Antibody variants against a Nocardia DUF2283 domain-containing protein

The starting design was an antibody Fv set against a DUF2283 domain-containing protein from Nocardia, or possibly one domain of it. All structures and binding outcomes here were computed, and none came from an assay.

Target: MTGTPQHSFIGELTWDRRADAAYLAIASGEPGPRRAASTLPVENKDGELVAALDFASDGTLLGVELLDAATQLTAAMKSAAIDITDGRPAS

Starting design: VH: QVQLQQSGPRLVRPSQTLSLTCAISGDSVGSSDGWWSWIRQSPSRGLEWLGRTFGDDPSDNEYAVSVKSRITVNPDTSRNQFTLQLNSVTPEDTALYYCARGGEGIAKGTFDYWGQGTLVTVSS VL: QSALTQPASVSGSPGQSITISCTGTSSDPNLISFLTWYQQHPDKAPKVLLYYASRRLSGVSSRFSGSKSGNTASLTISGLQAEDQADYHCSSLPGGTTFVFGGGTKLTVL

Computed backbone of the complex, before any changes:
Amino acid sequence: MTGTPQHSFIGELTWDRRADAAYLAIASGEPGPRRAASTLPVENKDGELVAALDFASDGTLLGVELLDAATQLTAAMKSAAIDITDGRPAS
Amino acid sequence: QVQLQQSGPRLVRPSQTLSLTCAISGDSVGSSDGWWSWIRQSPSRGLEWLGRTFGDDPSDNEYAVSVKSRITVNPDTSRNQFTLQLNSVTPEDTALYYCARGGEGIAKGTFDYWGQGTLVTVSS
Amino acid sequence: QSALTQPASVSGSPGQSITISCTGTSSDPNLISFLTWYQQHPDKAPKVLLYYASRRLSGVSSRFSGSKSGNTASLTISGLQAEDQADYHCSSLPGGTTFVFGGGTKLTVL
């Protein structure tokens, strides 16, 4: 670790405030979107769904959905997140 | 705010192609984080998902097994819309047709915005 | 033929609580984990109440709650009101690529 941490595998972070859900995409290193072939639910000790993991057909991780985003996102993540509550903003 | 506005004919004869259009405002059909579906509703079958496009590459489209031999969903980024084509229709295809949006930020099995619906009758 | 089964109708009186069930017909345990509940009034498109079985969208009344047990999701409406009279649909995305809907439940408020 000789300098700035490498973040090349981190894609977009989006936040839908209506659902209080955030999506952290993992960059594939290849152009274009990949589609989830399976999703693994993550539950807390009370059986409540708090996250979900998406995997591509080759088994690689596509991203993580966070389902209590206002609590789960750090301040830095909230600042960086793209608000998609009413659709993706114009670029 | 996202809005979906449908258009297309209400009456189609058997063996013809049903074609409907869904115009999008407040979002882009080509957005990498959304997908665009057609869903129909009839008294005998309830709500039935037909297919979806991801907007940028039609080769990635997904279709319900029940219709996949007859259906095409076409995105059009220049007009910000997507269309349904259902070939070789029969009276069993009579239904109220909706377009709908889904995607990240809402769980992937969830349709958060719907068009107004188009009642299509297939009759001779 | 649906992978999700709902009762055709339920009824209740104003102020009561009612429950609408949605039961998976396959052994896929995730069918219920990724389940969405919609409300549909006459001549209107469905709108989301709950997703992932129990999570409420912002702006949806807390009178609507969801739970799951085994292969069944349940929508509970407490303090029933006249405007709750509608059709209710469950849906899911089993296997990640194919959407399914339950047959729908007509709720009548007497």

Numbering runs sequentially along each chain, and residues without a heavy-chain or light-chain label belong to the target. The heavy chain made mostly charged contacts: its acidic side chains paired with target Arg18, Arg35 and Arg88, and heavy-chain Lys108 paired with Asp54. The light chain lay against Ala19, Thr39, Pro41, Leu49 and Leu67. Each round mutated the parent, meaning the best design so far, and was judged against it.

1. Heavy-chain E104Q replaced a CDR-H3 glutamate that rested on Tyr23 and formed a salt bridge with Arg88. Predicted binding was far stronger, and the variant became the parent. The glutamine only grazed Arg35, but heavy-chain Ile106 now lay against Ala21, Ala22 and Tyr23. Removing the charge probably let the loop settle onto this hydrophobic strand.

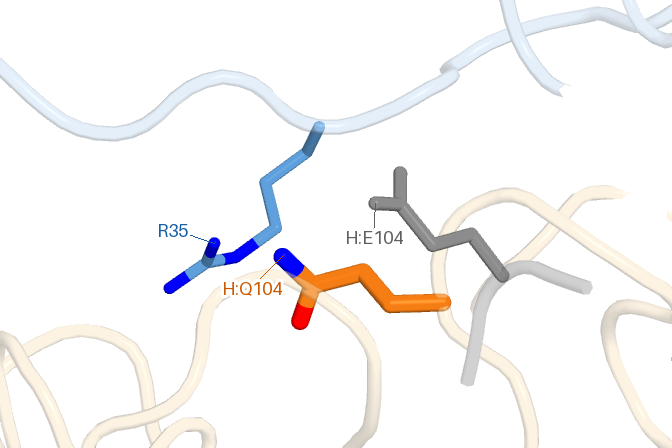
Heavy-chain E104Q near target Arg35, with the old side chain overlaid in gray, the new one in orange and the target in blue. Throughout, dashed lines are the polar contacts of just the one model drawn; the text goes by what most predictions agree on, which may be fewer bonds.

2. Light-chain L57Y enlarged a CDR-L2 leucine that touched Arg18 and Ala19. The variant ranked lower. The tyrosine found no lasting contact, and heavy-chain Tyr113 lost its hydrogen bond to Arg18, although light-chain Ser58 gained one. The ring may have been too bulky for this target loop.

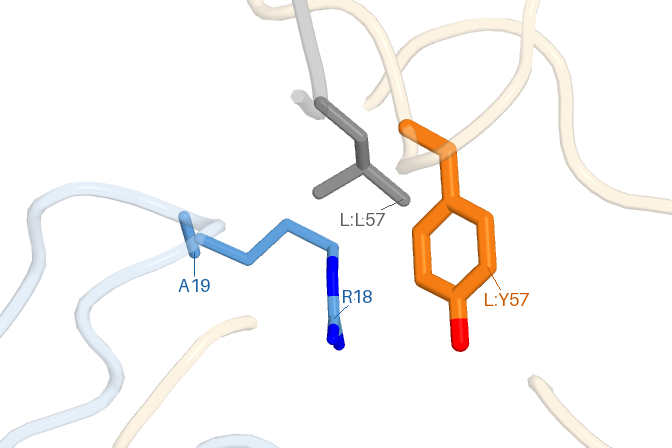
Light-chain L57Y beside target Arg18 and Ala19.

3. Light-chain F34A and Y52K changed a phenylalanine covering Thr39, Pro41, Leu49 and Ala52, and a tyrosine that touched Leu49 and Leu67 and hydrogen-bonded to Glu65. The pair was predicted to destabilize the complex greatly. The alanine lost contact, while the lysine kept both leucines and paired with Glu65. The new salt bridge apparently could not repay the loss of two aromatic rings.

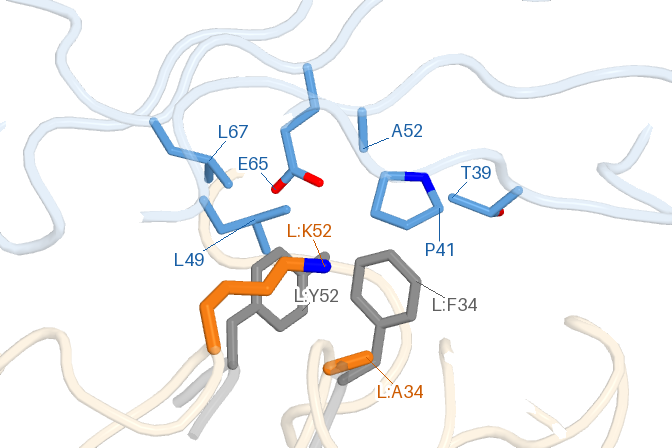
Light-chain F34A and Y52K with target Thr39, Pro41, Leu49 and Glu65.

4. Heavy-chain Q104E and K108R altered the glutamine near Arg35 and the lysine bridging Asp54 and Glu65. By the model, this variant was much less likely to bind. The arginine kept both salt bridges and the glutamate regained Arg88, but it also approached Glu12, and heavy-chain Ile106 left Ala21 and Ala22. Repulsion and lost packing may both have contributed.

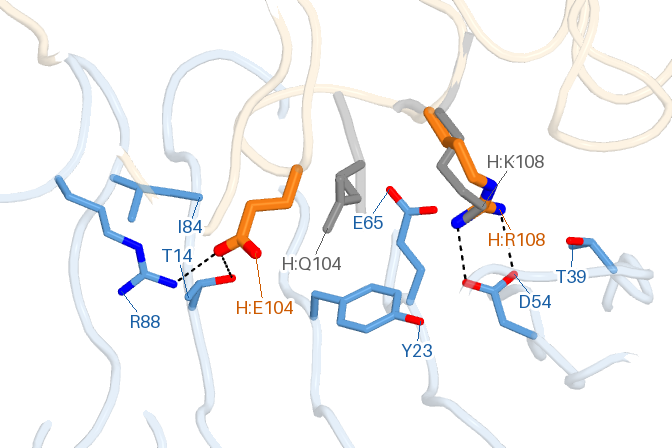
Heavy-chain Q104E and K108R among target Asp54, Glu65, Ile84 and Arg88.

5. Heavy-chain D27L replaced a CDR-H1 aspartate lying against Gly87. Predicted binding was weaker. The leucine scarcely reached Gly87, and heavy-chain Tyr113 lost its bond to Arg18. A hydrophobic side chain may be a poor match for the charged loop around Gly87.

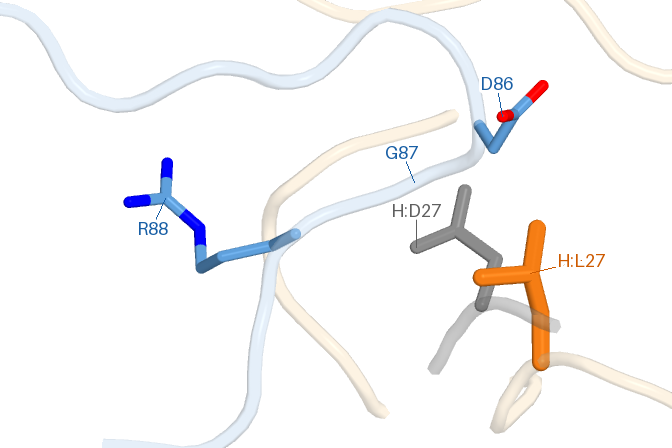
Heavy-chain D27L near target Asp86, Gly87 and Arg88.

6. Heavy-chain D33S and K108L changed an aspartate that touched Ile84 and paired with Arg88, along with the lysine that engaged Asp54 and Glu65. The result ranked far lower. Both new residues only brushed their charged partners, and heavy-chain Ala107 lost its backbone bond to Glu65. The missing salt bridges were the likely cause, though the two effects could not be separated.

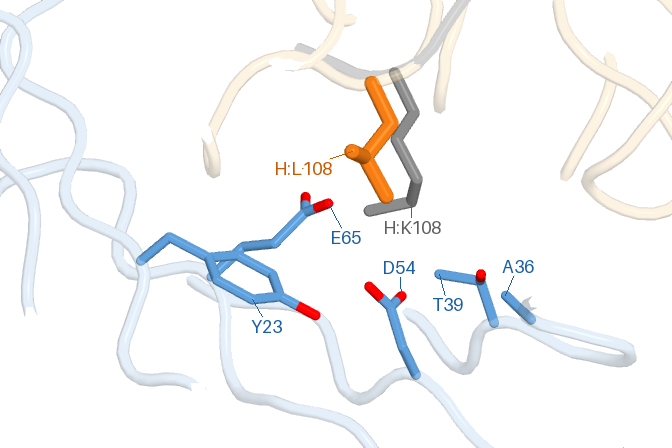
Heavy-chain K108L facing target Asp54 and Glu65.

7. Heavy-chain D33G changed only the aspartate beside Ile84 and Arg88. This design was expected to be a weaker binder. The glycine held no contact, and heavy-chain Ile106 lost part of its packing. A new backbone bond from heavy-chain Ser32 to Arg88 seemingly could not stand in for the salt bridge.

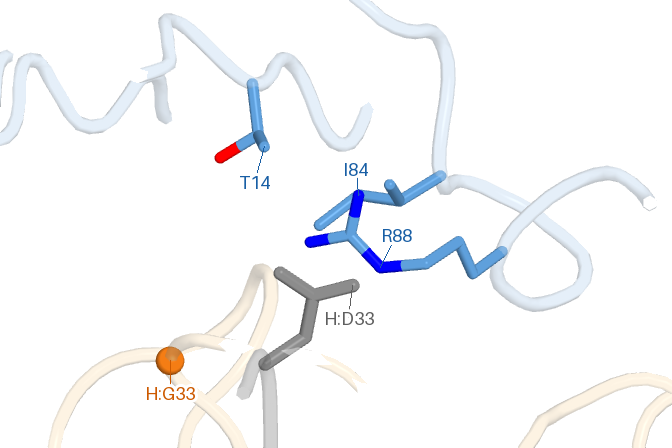
Heavy-chain D33G with target Thr14, Ile84 and Arg88.

8. Heavy-chain S31N and G34Y replaced a CDR-H1 serine that grazed Arg88 and a glycine with no stable contact. Predicted binding was essentially unchanged, so the parent stayed. The asparagine still grazed Arg88, and the tyrosine just reached Asp16 and Ile84. Such glancing contacts probably added little, and new bonds to Arg35 elsewhere brought no net gain.

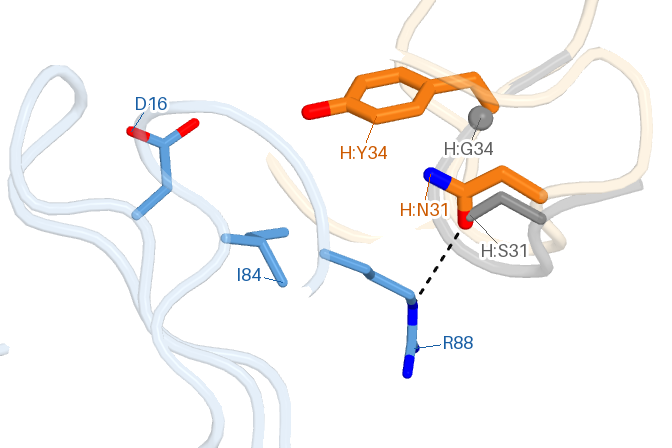
Heavy-chain S31N and G34Y near target Asp16, Ile84 and Arg88.

9. Heavy-chain Y113N and light-chain R55L changed a tyrosine hydrogen-bonded to Arg18 and an arginine bonded to the backbones of Ala19 and Leu67. Together they were predicted to destabilize the complex severely. The asparagine lost contact, and the leucine only skimmed Leu67. Lost hydrogen bonds at either site could account for this.

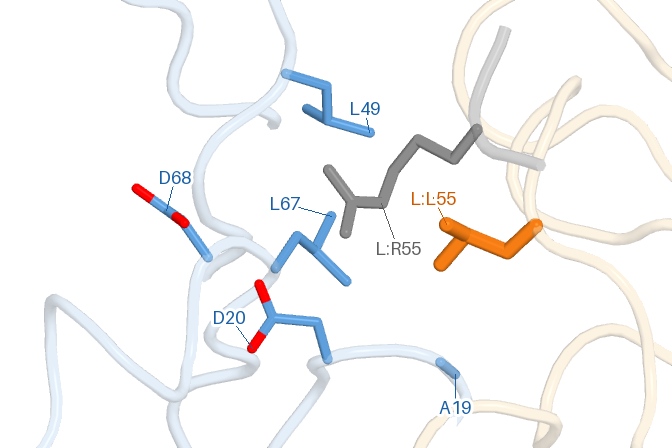
Light-chain R55L beside target Ala19 and Leu67.

10. Light-chain G95R replaced a CDR-L3 glycine that lightly touched Ala37. The variant ranked about level with the parent and was not kept. The arginine found no steady partner and presumably faced solvent.

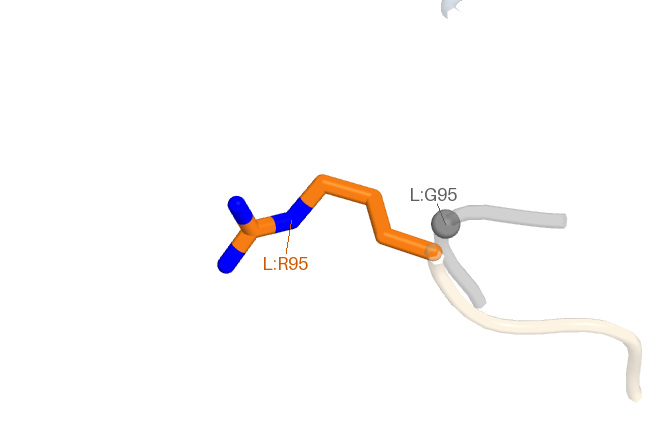
Light-chain G95R, with no target residue near enough to be drawn.

11. Light-chain R55K exchanged the arginine that lay on Leu67 and bonded to the Ala19 and Leu67 backbones. The mutation was predicted to stabilize the complex and was carried forward. Lysine kept both interactions with Leu67 but gave up Ala19. A smaller hydrogen-bond donor may have fitted more easily, though the contacts alone did not explain the gain.

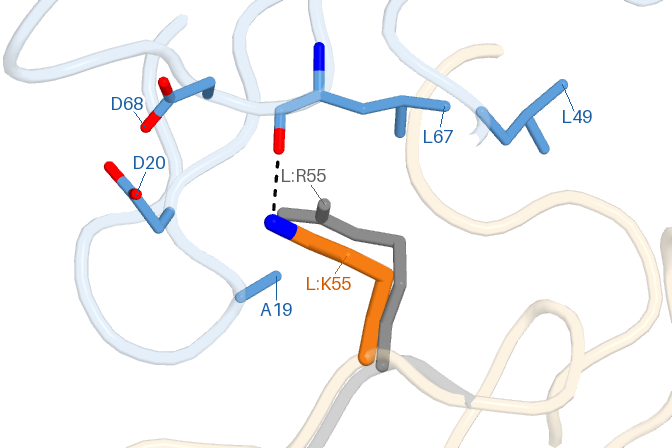
Light-chain R55K with target Ala19, Asp20, Leu67 and Asp68.

12. Heavy-chain D112H replaced a CDR-H3 aspartate close to the like-charged Asp16. Predicted binding hardly moved, and the parent was retained. The histidine made no lasting contact, which suggested that any repulsion had been minor or that its relief was offset.

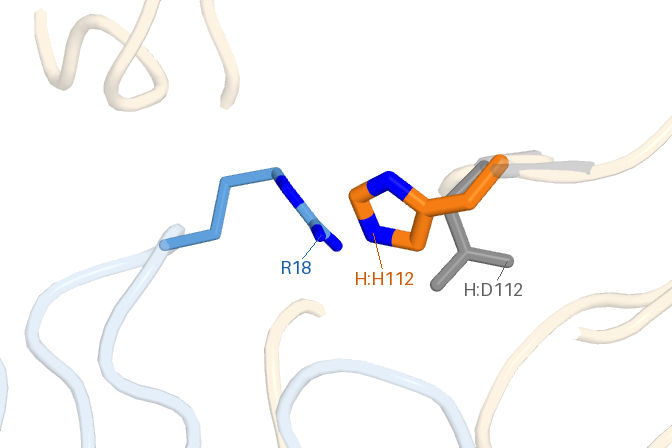
Heavy-chain D112H near target Arg18.

13. Heavy-chain S31W and light-chain Y52L changed the serine near Arg88 and the tyrosine against Leu49, Glu65 and Leu67. The model made this variant far less likely to bind. The tryptophan leaned on Arg88, while the new leucine kept Leu49 and Leu67 but lost Glu65. The missing tyrosine hydroxyl was a plausible cause, but neither mutation was tested alone.

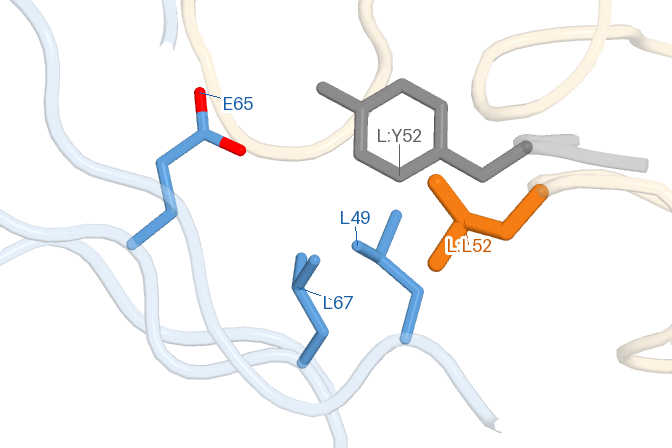
Light-chain Y52L among target Leu49, Glu65 and Leu67.

14. Heavy-chain K108P replaced the lysine paired with Asp54. Predicted binding was much weaker. The proline did not engage the target, and heavy-chain Ile106 came away from Trp15, Asp16 and Ala21. Besides removing the charge, proline probably distorted CDR-H3 by restricting its backbone.

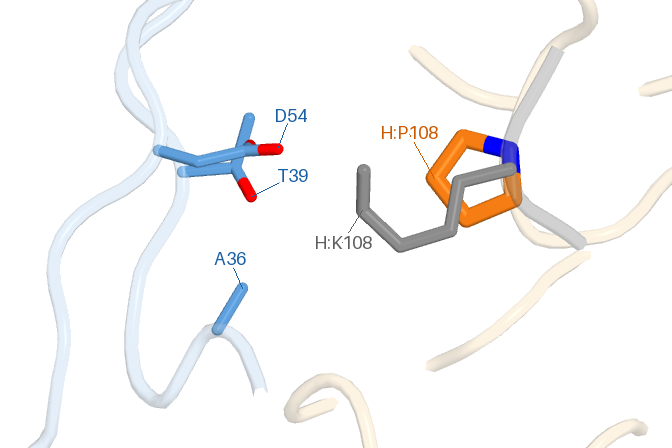
Heavy-chain K108P near target Ala36, Thr39 and Asp54.

15. Heavy-chain A107P and light-chain K55Y changed an alanine whose backbone bonded to Glu65 and the lysine bonded to the Leu67 backbone. The design ranked far lower. The proline touched Ala19 but lost the Glu65 bond, consistent with its lack of an amide hydrogen. The tyrosine stayed on Leu67 but bonded to the Leu49 backbone instead. Either change could have been responsible.

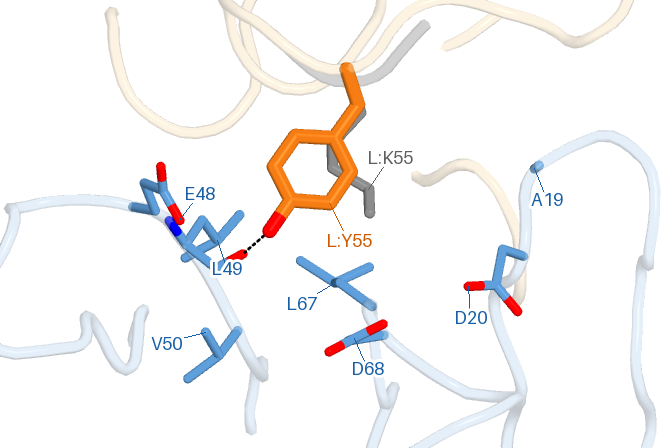
Light-chain K55Y beside target Leu49 and Leu67.

16. Heavy-chain K108R, now on its own, exchanged the lysine that paired with Asp54. The variant was expected to be a much weaker binder. Arginine preserved the salt bridge, yet heavy-chain Ile106 lost Trp15 and Tyr23 and picked up Ala19. Charge alone appeared insufficient, and the larger guanidinium group may have displaced the loop.

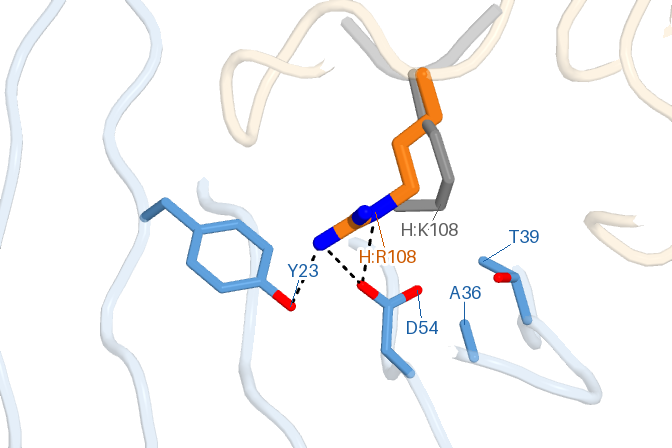
Heavy-chain K108R with target Tyr23, Thr39 and Asp54.

17. Heavy-chain I106Q replaced the isoleucine lying across Trp15, Asp16, Ala21, Ala22 and Tyr23. A large destabilization of the complex was predicted. The glutamine touched only Ala19, probably because a polar amide gains little from burial against this mostly nonpolar patch.

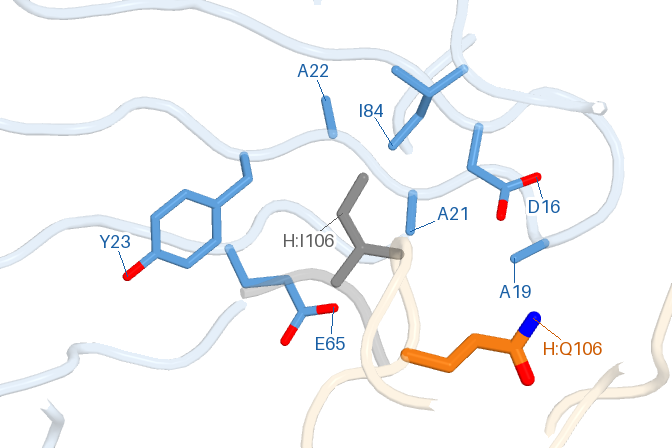
Heavy-chain I106Q near target Ala19, Ala21, Ala22 and Tyr23.

18. Heavy-chain G34Y and light-chain G96N replaced two glycines, neither in regular contact with the target. Predicted binding was stronger, and both mutations were kept. The asparagine lay against Ala36 and Ala37 and hydrogen-bonded to Thr39 and the Ala36 backbone, while the tyrosine only brushed Asp16 and Ile84. Heavy-chain CDR-H2 also gained contacts with Pro33 and Arg35. The new hydrogen bonds offered a plausible explanation, but neither mutation was isolated.

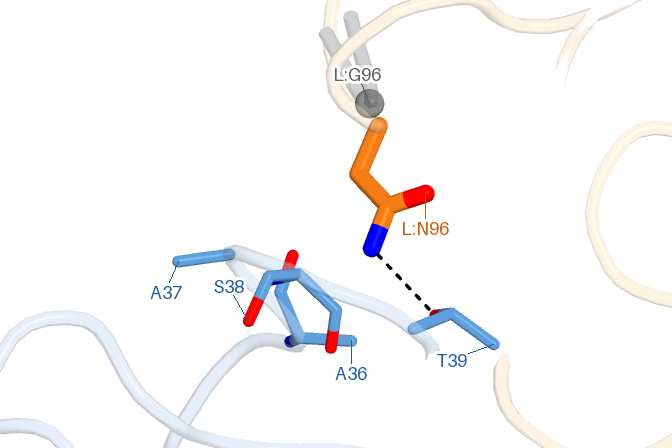
Light-chain G96N along target Ala36, Ala37, Ser38 and Thr39.

The best design came from round 18 and carried heavy-chain G34Y and E104Q with light-chain R55K and G96N. It ranked far higher than the start, and its interface was predicted with confidence.

Final design: VH: QVQLQQSGPRLVRPSQTLSLTCAISGDSVGSSDYWWSWIRQSPSRGLEWLGRTFGDDPSDNEYAVSVKSRITVNPDTSRNQFTLQLNSVTPEDTALYYCARGGQGIAKGTFDYWGQGTLVTVSS VL: QSALTQPASVSGSPGQSITISCTGTSSDPNLISFLTWYQQHPDKAPKVLLYYASKRLSGVSSRFSGSKSGNTASLTISGLQAEDQADYHCSSLPGNTTFVFGGGTKLTVL

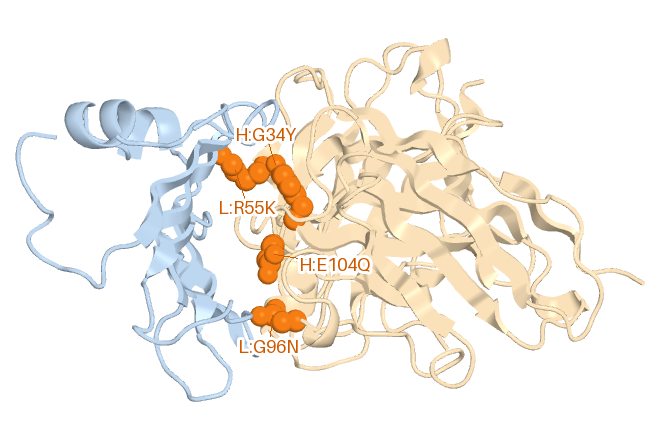
The final complex, with the target pale blue, the binder pale orange and the side chains that differ from the start as orange spheres.

Against this target, the predictions favored a closely fitted heavy-chain CDR-H3: neutral glutamine at 104, hydrophobic isoleucine at 106 on the Trp15 and Tyr23 patch, and lysine specifically at 108 for Asp54. They also favored aspartate at heavy-chain 33 for Arg88, leucine at light-chain 57 on Ala19, and lysine at light-chain 55 for the Leu67 backbone.

Evidence from paired mutations was less certain. It pointed to aromatic residues at light-chain 34 and 52 around Leu49, a heavy-chain 107 backbone able to bond to Glu65, tyrosine at heavy-chain 113 for Arg18, and asparagine at light-chain 96 for Ala36 and Thr39.

The predictions disfavored proline in the middle of CDR-H3, leucine at heavy-chain 27, and changes that drew heavy-chain Ile106 off its patch, even when they kept or added a salt bridge.